Interviewer: The target is a bacterial (2Fe-2S) ferredoxin domain-containing protein.

Target sequence: MTITICIGSSCHLKGSREVVEQIRALVAEHGLQDRVTLKGTFCVGNCCNGVSVLVDDTLHSVSPDTARTFFETQVLPALHA

Starting minibinder: DHLNRAEARAELLFFRRMARAILRKELGGDEAAVEREVERRMRGYVDFLAEIFGDEVYEVYRSQ

Folding the sequences together gives this model.
């Protein structure tokens, strides 16, 4: 599974650094370093409501406030399938 | 995987413009304080990008 996080200037102002840090910590917390690849990109096809995050090919909007819930509801279930 | 230098340059220029505009609103006519805070925020962003793309980002930043 590949999680791609937008790190362009607009997403940086929306907290993409914090989103990256939280997702990295959650991957480590669950011992998923061998199953999840984190990538950064400048171009993801913007979403106006938060930091753009791709889980494989599926686009999500994530903020620092919602990163844990996003991981638990969108990432973990996809890995358990 | 590799840094696109043209994209990185554009993102850094856009970030500088946004940061300056925001800080001018917040700090009001203290231009020295505005520029000091702009550079602090620029360095933070560049350090973050360097964690992802490597030290080549610093060359792009310095060329501005």
């Amino acid at each position: 599974m590949t999680i791609t996080i937008c790190i362009g200037s607009s997403c940086h102002l929306k907290g993409s650094r914090e989103v990256v840090e939280q997702i990295r910590a959650l991957v480590a917390e669950h011992g998923l370093q061998d199953r999840v690849t984190l990538k950064g990109t400048f171009c993801v096809g913007n979403c106006c409501n938060g930091v753009s995050v791709l889980v494989d090919d599926t686009l999500h909007s994530v903020s620092p406030d919602t990163a844990r819930t996003f991981f638990e509801t969108q990432v973990l279930p996809a890995l358990h399938a | 995987d590799h840094l696109n230098r043209a994209e990185a340059r554009a993102e850094l220029l856009f970030f500088r413009r946004m940061a300056r505009a925001i800080l001018r609103k917040e700090l009001g006519g203290d231009e020295a304080a505005v520029e000091r805070e702009v550079e602090r925020r620029m360095r933070g962003y560049v350090d973050f990008l360097a964690e992802i793309f490597g030290d080549e980002v610093y060359e792009v930043y310095r060329s501005q």

Designer: Every structure and outcome here is a computed prediction, not a measurement.

Interviewer: How should the binder's Leu3Val variant rank against the starting design in predicted binding?

Designer: About level with it. Leu3 sits in a binder loop and only grazes the target's Phe42, as does the smaller valine. Leucine stays.

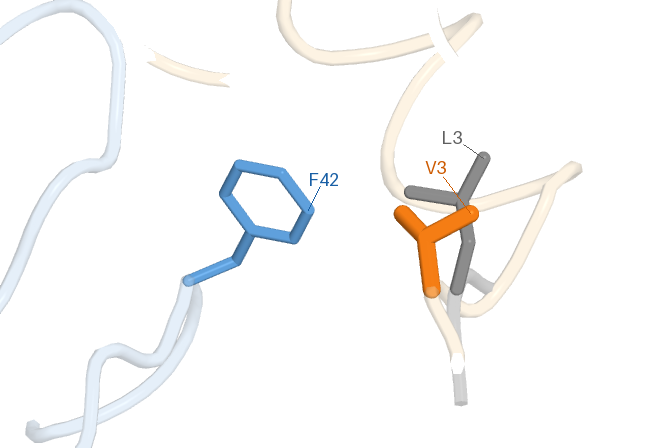
Leu3Val beside target Phe42, with the old side chain in gray, the new one in orange and the target in blue. Throughout, dashed lines are the polar contacts of just the one model drawn; the text counts only contacts that most of the models share.

Interviewer: How is predicted binding affected by Leu49Arg?

Designer: Negatively. Leu49, on the binder's second helix, rests against the target's Ile7 and Phe42, both hydrophobic loop residues. The arginine variant cannot be placed reliably, so its contacts are unknown, but a charged group plausibly suits that oily surface poorly.

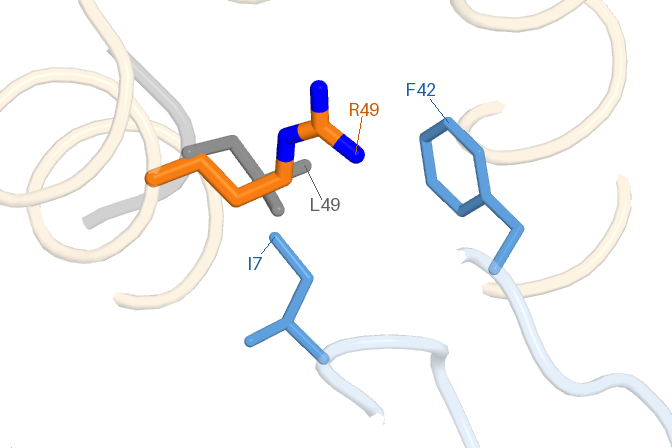
Leu49Arg with target Ile7 and Phe42.

Interviewer: Is Phe53Ile predicted to be deleterious to binding?

Designer: No, it is about neutral. On the second helix, Phe53 meets the target's Ile7 and Phe42, while isoleucine reaches only Phe42. A smaller hydrophobic side chain seems tolerable here, but it brings no gain, so phenylalanine remains.

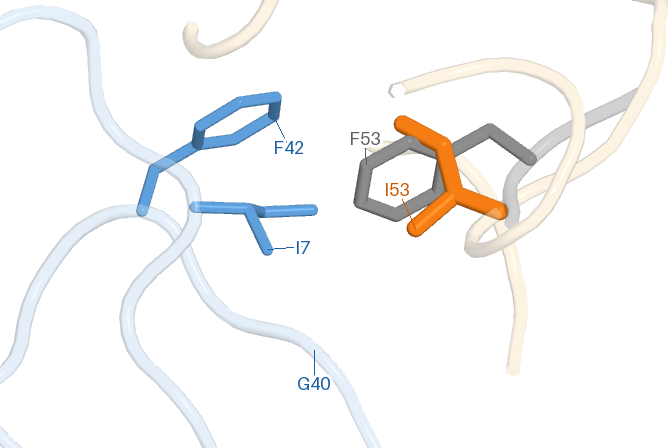
Phe53Ile with target Ile7, Gly40 and Phe42.

Interviewer: What is the expected binding outcome of Leu49Glu?

Designer: Probably diminished binding. As with arginine, there is no dependable model of how it sits. Since either charge does worse, I infer that the trouble is losing leucine's nonpolar fit against the target's Ile7 and Phe42.

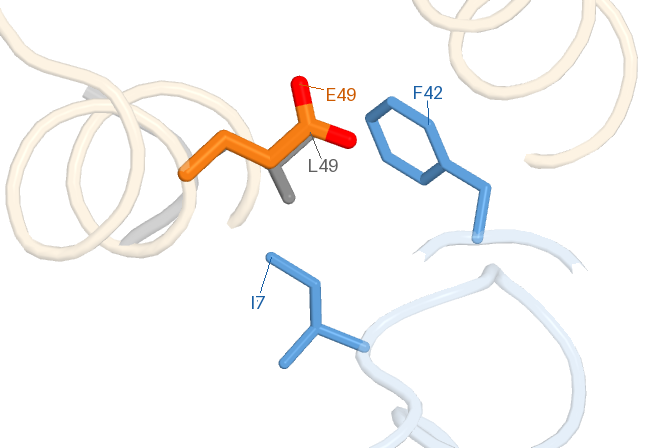
Leu49Glu with target Ile7 and Phe42.

Interviewer: Where should Ile52Phe rank in predicted binding?

Designer: Far above the starting design, making it the best design so far. Ile52, on the second helix, contacts only the target's Ile7. Phenylalanine keeps that contact and extends to Val20 on a target helix and to Lys39 and Gly40 on a strand. The broad ring appears to fill space between them that isoleucine leaves empty.

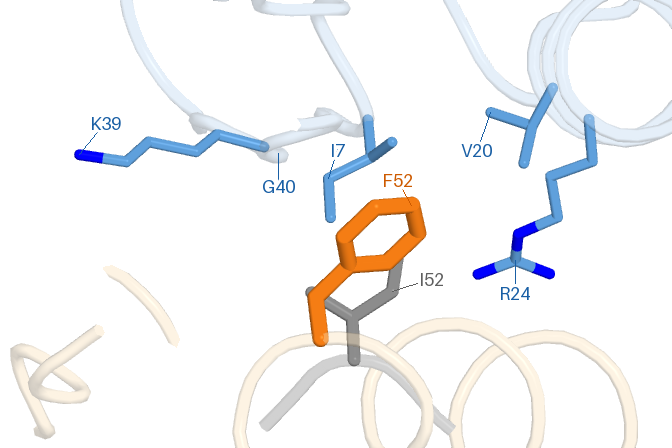
Ile52Phe with target Ile7, Val20, Arg24, Lys39 and Gly40.

Interviewer: With that carried forward, how is modelled binding affected by Phe52Tyr?

Designer: Very negatively. Tyrosine touches the same target residues and adds a hydrogen bond to the target's Arg24, but the binder's Phe48 loses contact with target Val20. Accommodating the hydroxyl may disturb nearby packing, or removing its water may cost more than the bond repays. Phe52 stays.

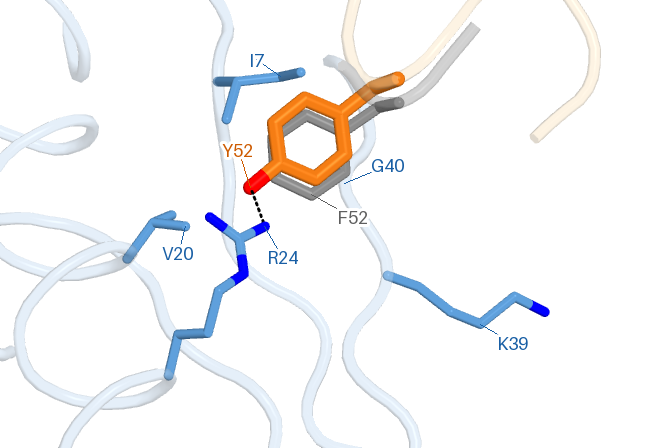
Phe52Tyr with target Ile7, Val20, Arg24, Lys39 and Gly40.

Interviewer: Is Phe15Arg expected to harm binding?

Designer: Yes, severely. Phe15, on the first helix, lies across the target's helical residues Ser9, His12 and Leu13. Arginine retains only Ser9. The binder's Met18 and Tyr45 also lose their packing against that serine, although its Phe14 gains some. A flexible, charged chain seems a poor substitute for a flat ring on this patch.

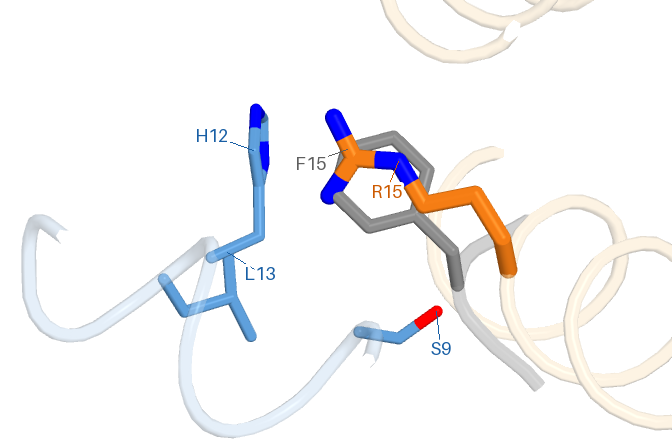
Phe15Arg with target Ser9, His12 and Leu13.

Interviewer: What binding outcome is expected from Phe14Glu?

Designer: Probably improved binding, and the edit joins Ile52Phe in the best design so far. Phe14, on the first helix, merely brushes the target's Ser9 and Ser10, whereas glutamate settles against Ser9. A polar side chain may suit these serines better than an underused hydrophobic ring, though no new hydrogen bond is predicted.

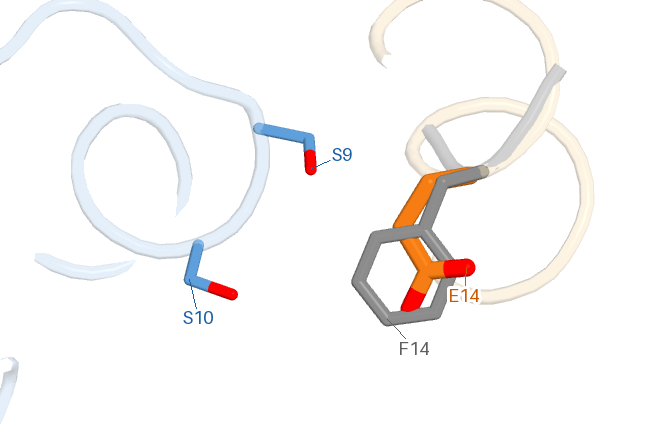
Phe14Glu with target Ser9 and Ser10.

Interviewer: How should Leu49His rank against the best design so far in computed binding?

Designer: Far below it. Histidine still meets the target's Ile7 and Phe42, but the binder's Phe53 loses touch with Ile7. Histidine is more polar than leucine and differently shaped. Taken with arginine and glutamate, it suggests that this position needs a nonpolar side chain.

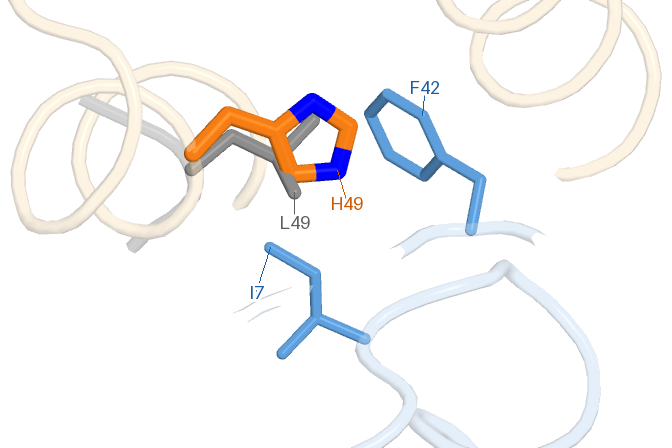
Leu49His with target Ile7 and Phe42.

Interviewer: How does Phe52Leu affect predicted binding?

Designer: Very negatively. Leucine keeps the target's Ile7 but gives up Val20, Lys39 and Gly40, leaving just the contact isoleucine makes. Being hydrophobic is apparently insufficient at this position, where the ring's reach also seems to matter.

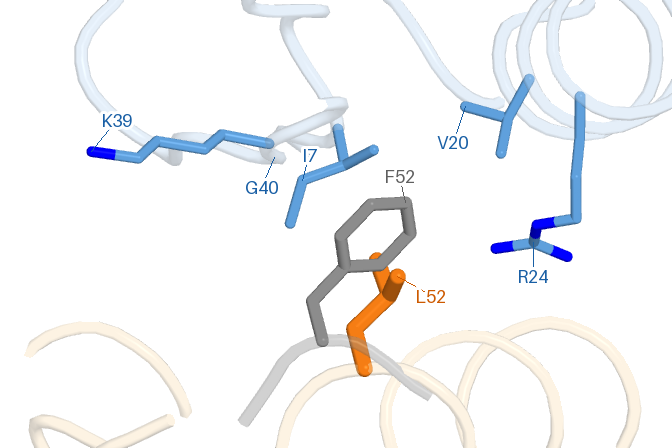
Phe52Leu with target Ile7, Val20, Arg24, Lys39 and Gly40.

Interviewer: Is Phe48Leu deleterious to modelled binding?

Designer: No, it is roughly neutral. Phe48, on the second helix, touches the target's Ile7, His12, Ser16, Arg17 and Val20. Leucine keeps only Ile7 and Arg17, and the binder's Phe15 loses contact with target Ser9. The lost contacts seem to contribute little, in contrast to the same swap at position 52. Phe48 is retained.

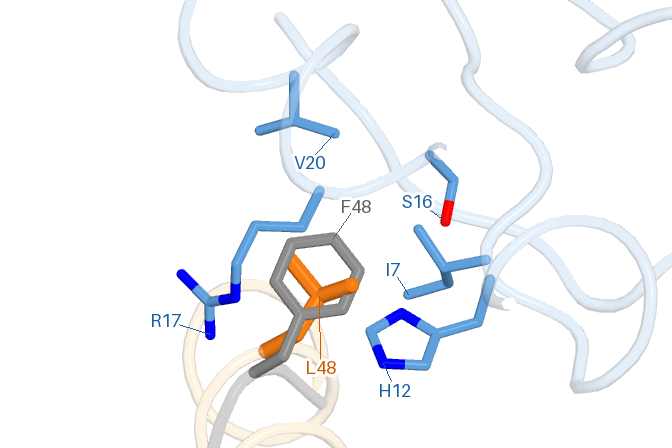
Phe48Leu with target Ile7, His12, Ser16, Arg17 and Val20.

Interviewer: What is the expected binding outcome of Asp1Phe?

Designer: Probably much diminished binding. Asp1, in the loop that begins the binder, hardly reaches the target's Lys39. Phenylalanine rests against that lysine, while the binder's Glu11 loses contact with target Gly8. Removing a negative charge near a lysine could be costly, but the contacts don't explain so large a drop.

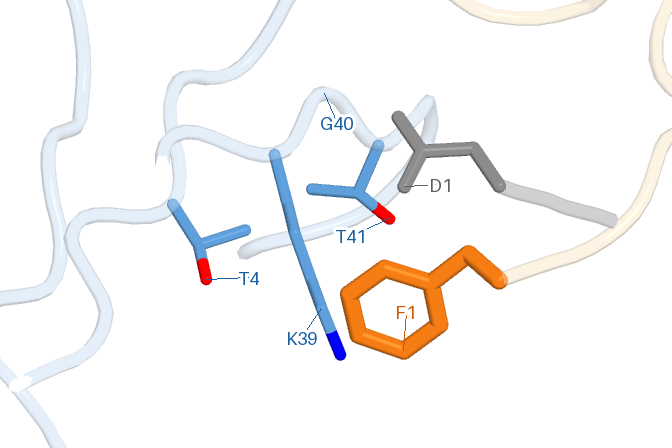
Asp1Phe with target Thr4, Lys39, Gly40 and Thr41.

Interviewer: Where should Phe48Gln rank in predicted binding?

Designer: Below the best design so far. Of the ring's packing partners on the target, glutamine keeps Ile7 and Arg17, forms hydrogen bonds to His12 and Ser16, and loses Val20. Target Gly8 also gains contact with the binder's Tyr45 and loses it with Glu11. Since leucine is tolerated, I infer that nonpolar character matters more here than these hydrogen bonds.

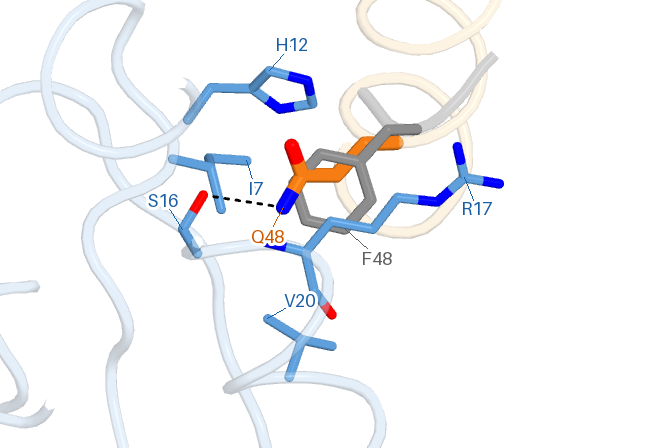
Phe48Gln with target Ile7, His12, Ser16, Arg17 and Val20.

Interviewer: How is computed binding affected by Phe15Tyr?

Designer: Positively, so the edit is carried into the best design so far. Tyrosine covers the target's Ser9, His12 and Leu13 as phenylalanine does, while the binder's Phe48 no longer touches His12. Unlike arginine, it preserves the aromatic face. Its hydroxyl may suit the partly polar surroundings, but no new contact accounts for the gain.

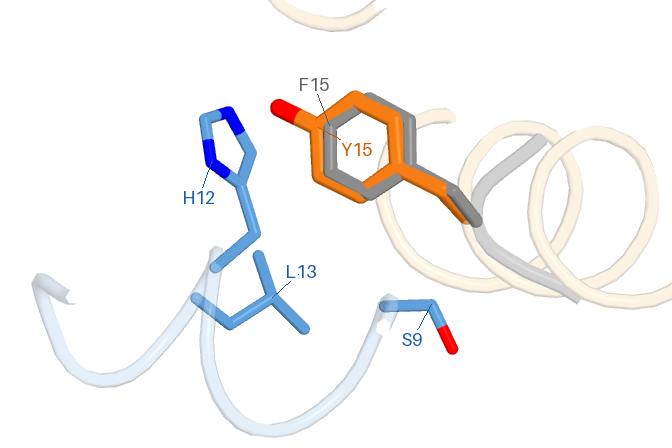
Phe15Tyr with target Ser9, His12 and Leu13.

Interviewer: Is Asp47Glu predicted to hurt binding?

Designer: No, it is about neutral. Either acid at this second-helix position only skims the target's Arg17. The binder's Glu51 gains a salt bridge to that arginine without evident benefit, perhaps because water competes for the charges. Asp47 stays.

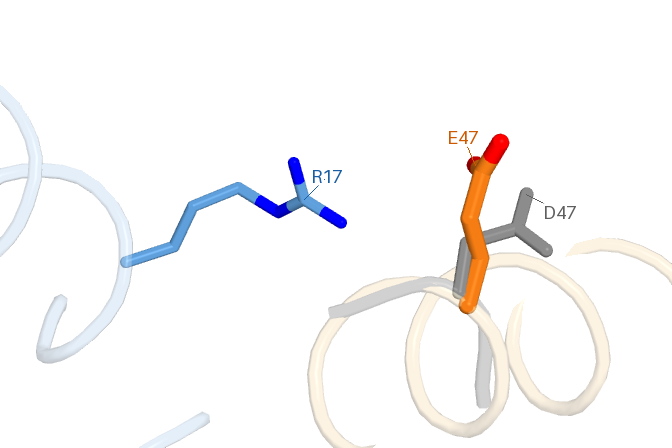
Asp47Glu with target Arg17.

Interviewer: What binding outcome is expected from Leu3Pro?

Designer: Probably diminished binding. Leucine's glancing contact with the target's Phe42 disappears, and proline finds no lasting partner. Valine is tolerated here, so the cause may be that lost touch or the restriction proline places on the loop's backbone.

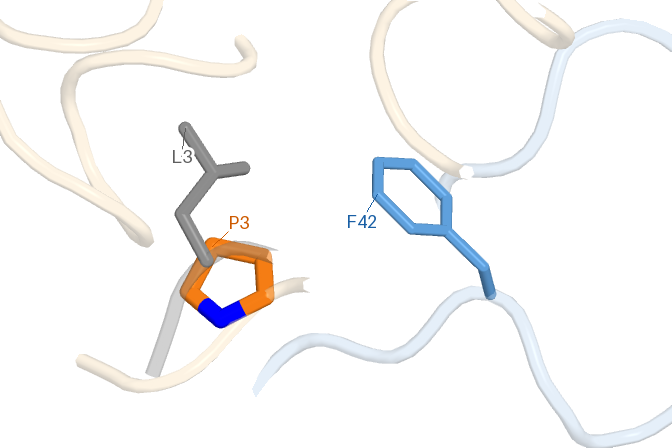
Leu3Pro with target Phe42.

Interviewer: In a trial with Tyr15 now in the binder, how should Phe48Leu rank in predicted binding?

Designer: About level with the best design so far. Leucine again holds the target's Ile7 and Arg17 while shedding Ser16 and Val20, and the binder's Glu51 gains a salt bridge to Arg17. The smaller hydrophobic residue seems adequate in either background, but offers no advantage, so Phe48 remains.

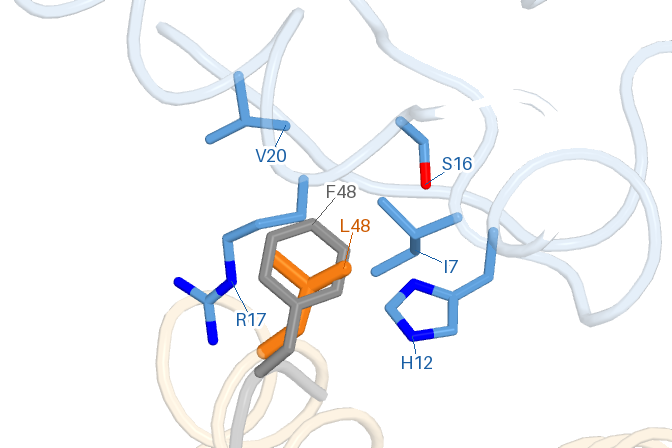
Phe48Leu with target Ile7, His12, Ser16, Arg17 and Val20.

Interviewer: How is predicted binding affected by the binder edit Glu7Ile?

Designer: It isn't, really. Glutamate and isoleucine both lean on the target's Phe42 from the first helix. The contact probably depends on side-chain carbons, which either can supply, more than on charge. Glutamate stays.

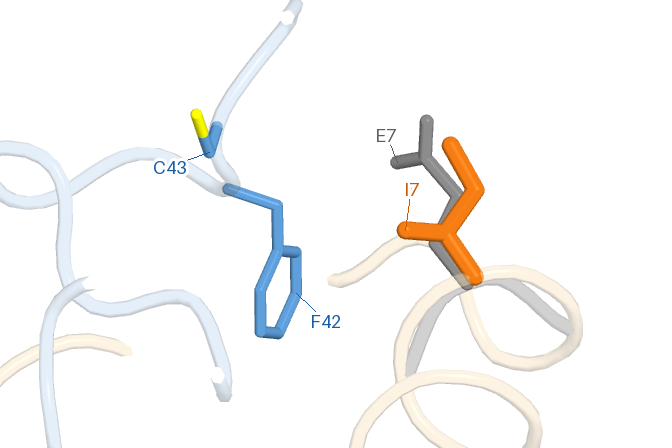
Glu7Ile with target Phe42 and Cys43.

Interviewer: Which design is best overall?

Designer: The one carrying Phe14Glu/Phe15Tyr/Ile52Phe. Its predicted binding ranks far above the start's, and its interface is modelled with confidence.

Final sequence: DHLNRAEARAELLEYRRMARAILRKELGGDEAAVEREVERRMRGYVDFLAEFFGDEVYEVYRSQ

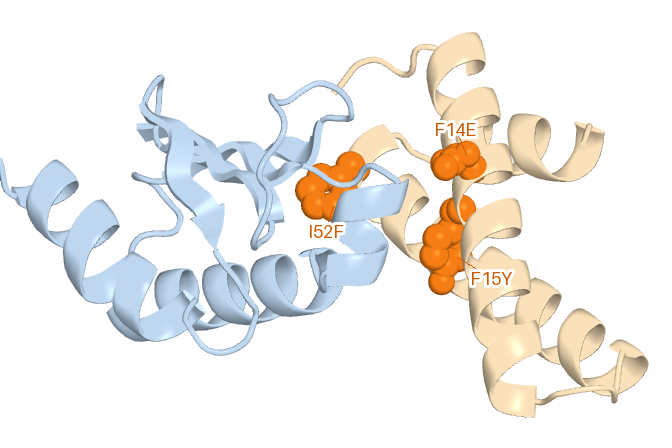
The final complex, with the target in pale blue, the binder in pale orange and the Phe14Glu/Phe15Tyr/Ile52Phe side chains as orange spheres.

Interviewer: What does this target want from a binder?

Designer: The predictions favor a hydrophobic face on the second helix, with binder positions 48, 49, 52 and 53 gathered around the target's Ile7, and 49 and 53 also covering its Phe42. Position 52 does best with phenylalanine, which reaches the target's Val20, Lys39 and Gly40, and position 49 with leucine. The others are more forgiving, accepting leucine at 48 or isoleucine at 53 in place of phenylalanine.

On the first helix, they favor an aromatic ring at 15, preferably tyrosine, over the target's Ser9, His12 and Leu13, and glutamate ahead of phenylalanine at 14.

The modelled interface also includes hydrogen bonds from the binder's Glu11 to target Ser9, from its Tyr45 to the backbone of target Ile7 and Ser9, and from its Gly44 backbone to target Arg17. The binder's Glu51 pairs with target Arg24, its Met18 and Ile22 cover target Leu13, and its Glu7 and Ala8 meet target Phe42. Apart from Glu7, these positions are not varied, so their preferences are unknown.

The predictions argue against charged or polar residues at binder position 49, glutamine at 48, arginine at 15, and either a smaller aliphatic chain or an added hydroxyl at 52. They also disfavor phenylalanine at 1 and proline at 3. On the hydrophobic face, they favor well-fitting nonpolar side chains over extra hydrogen bonds.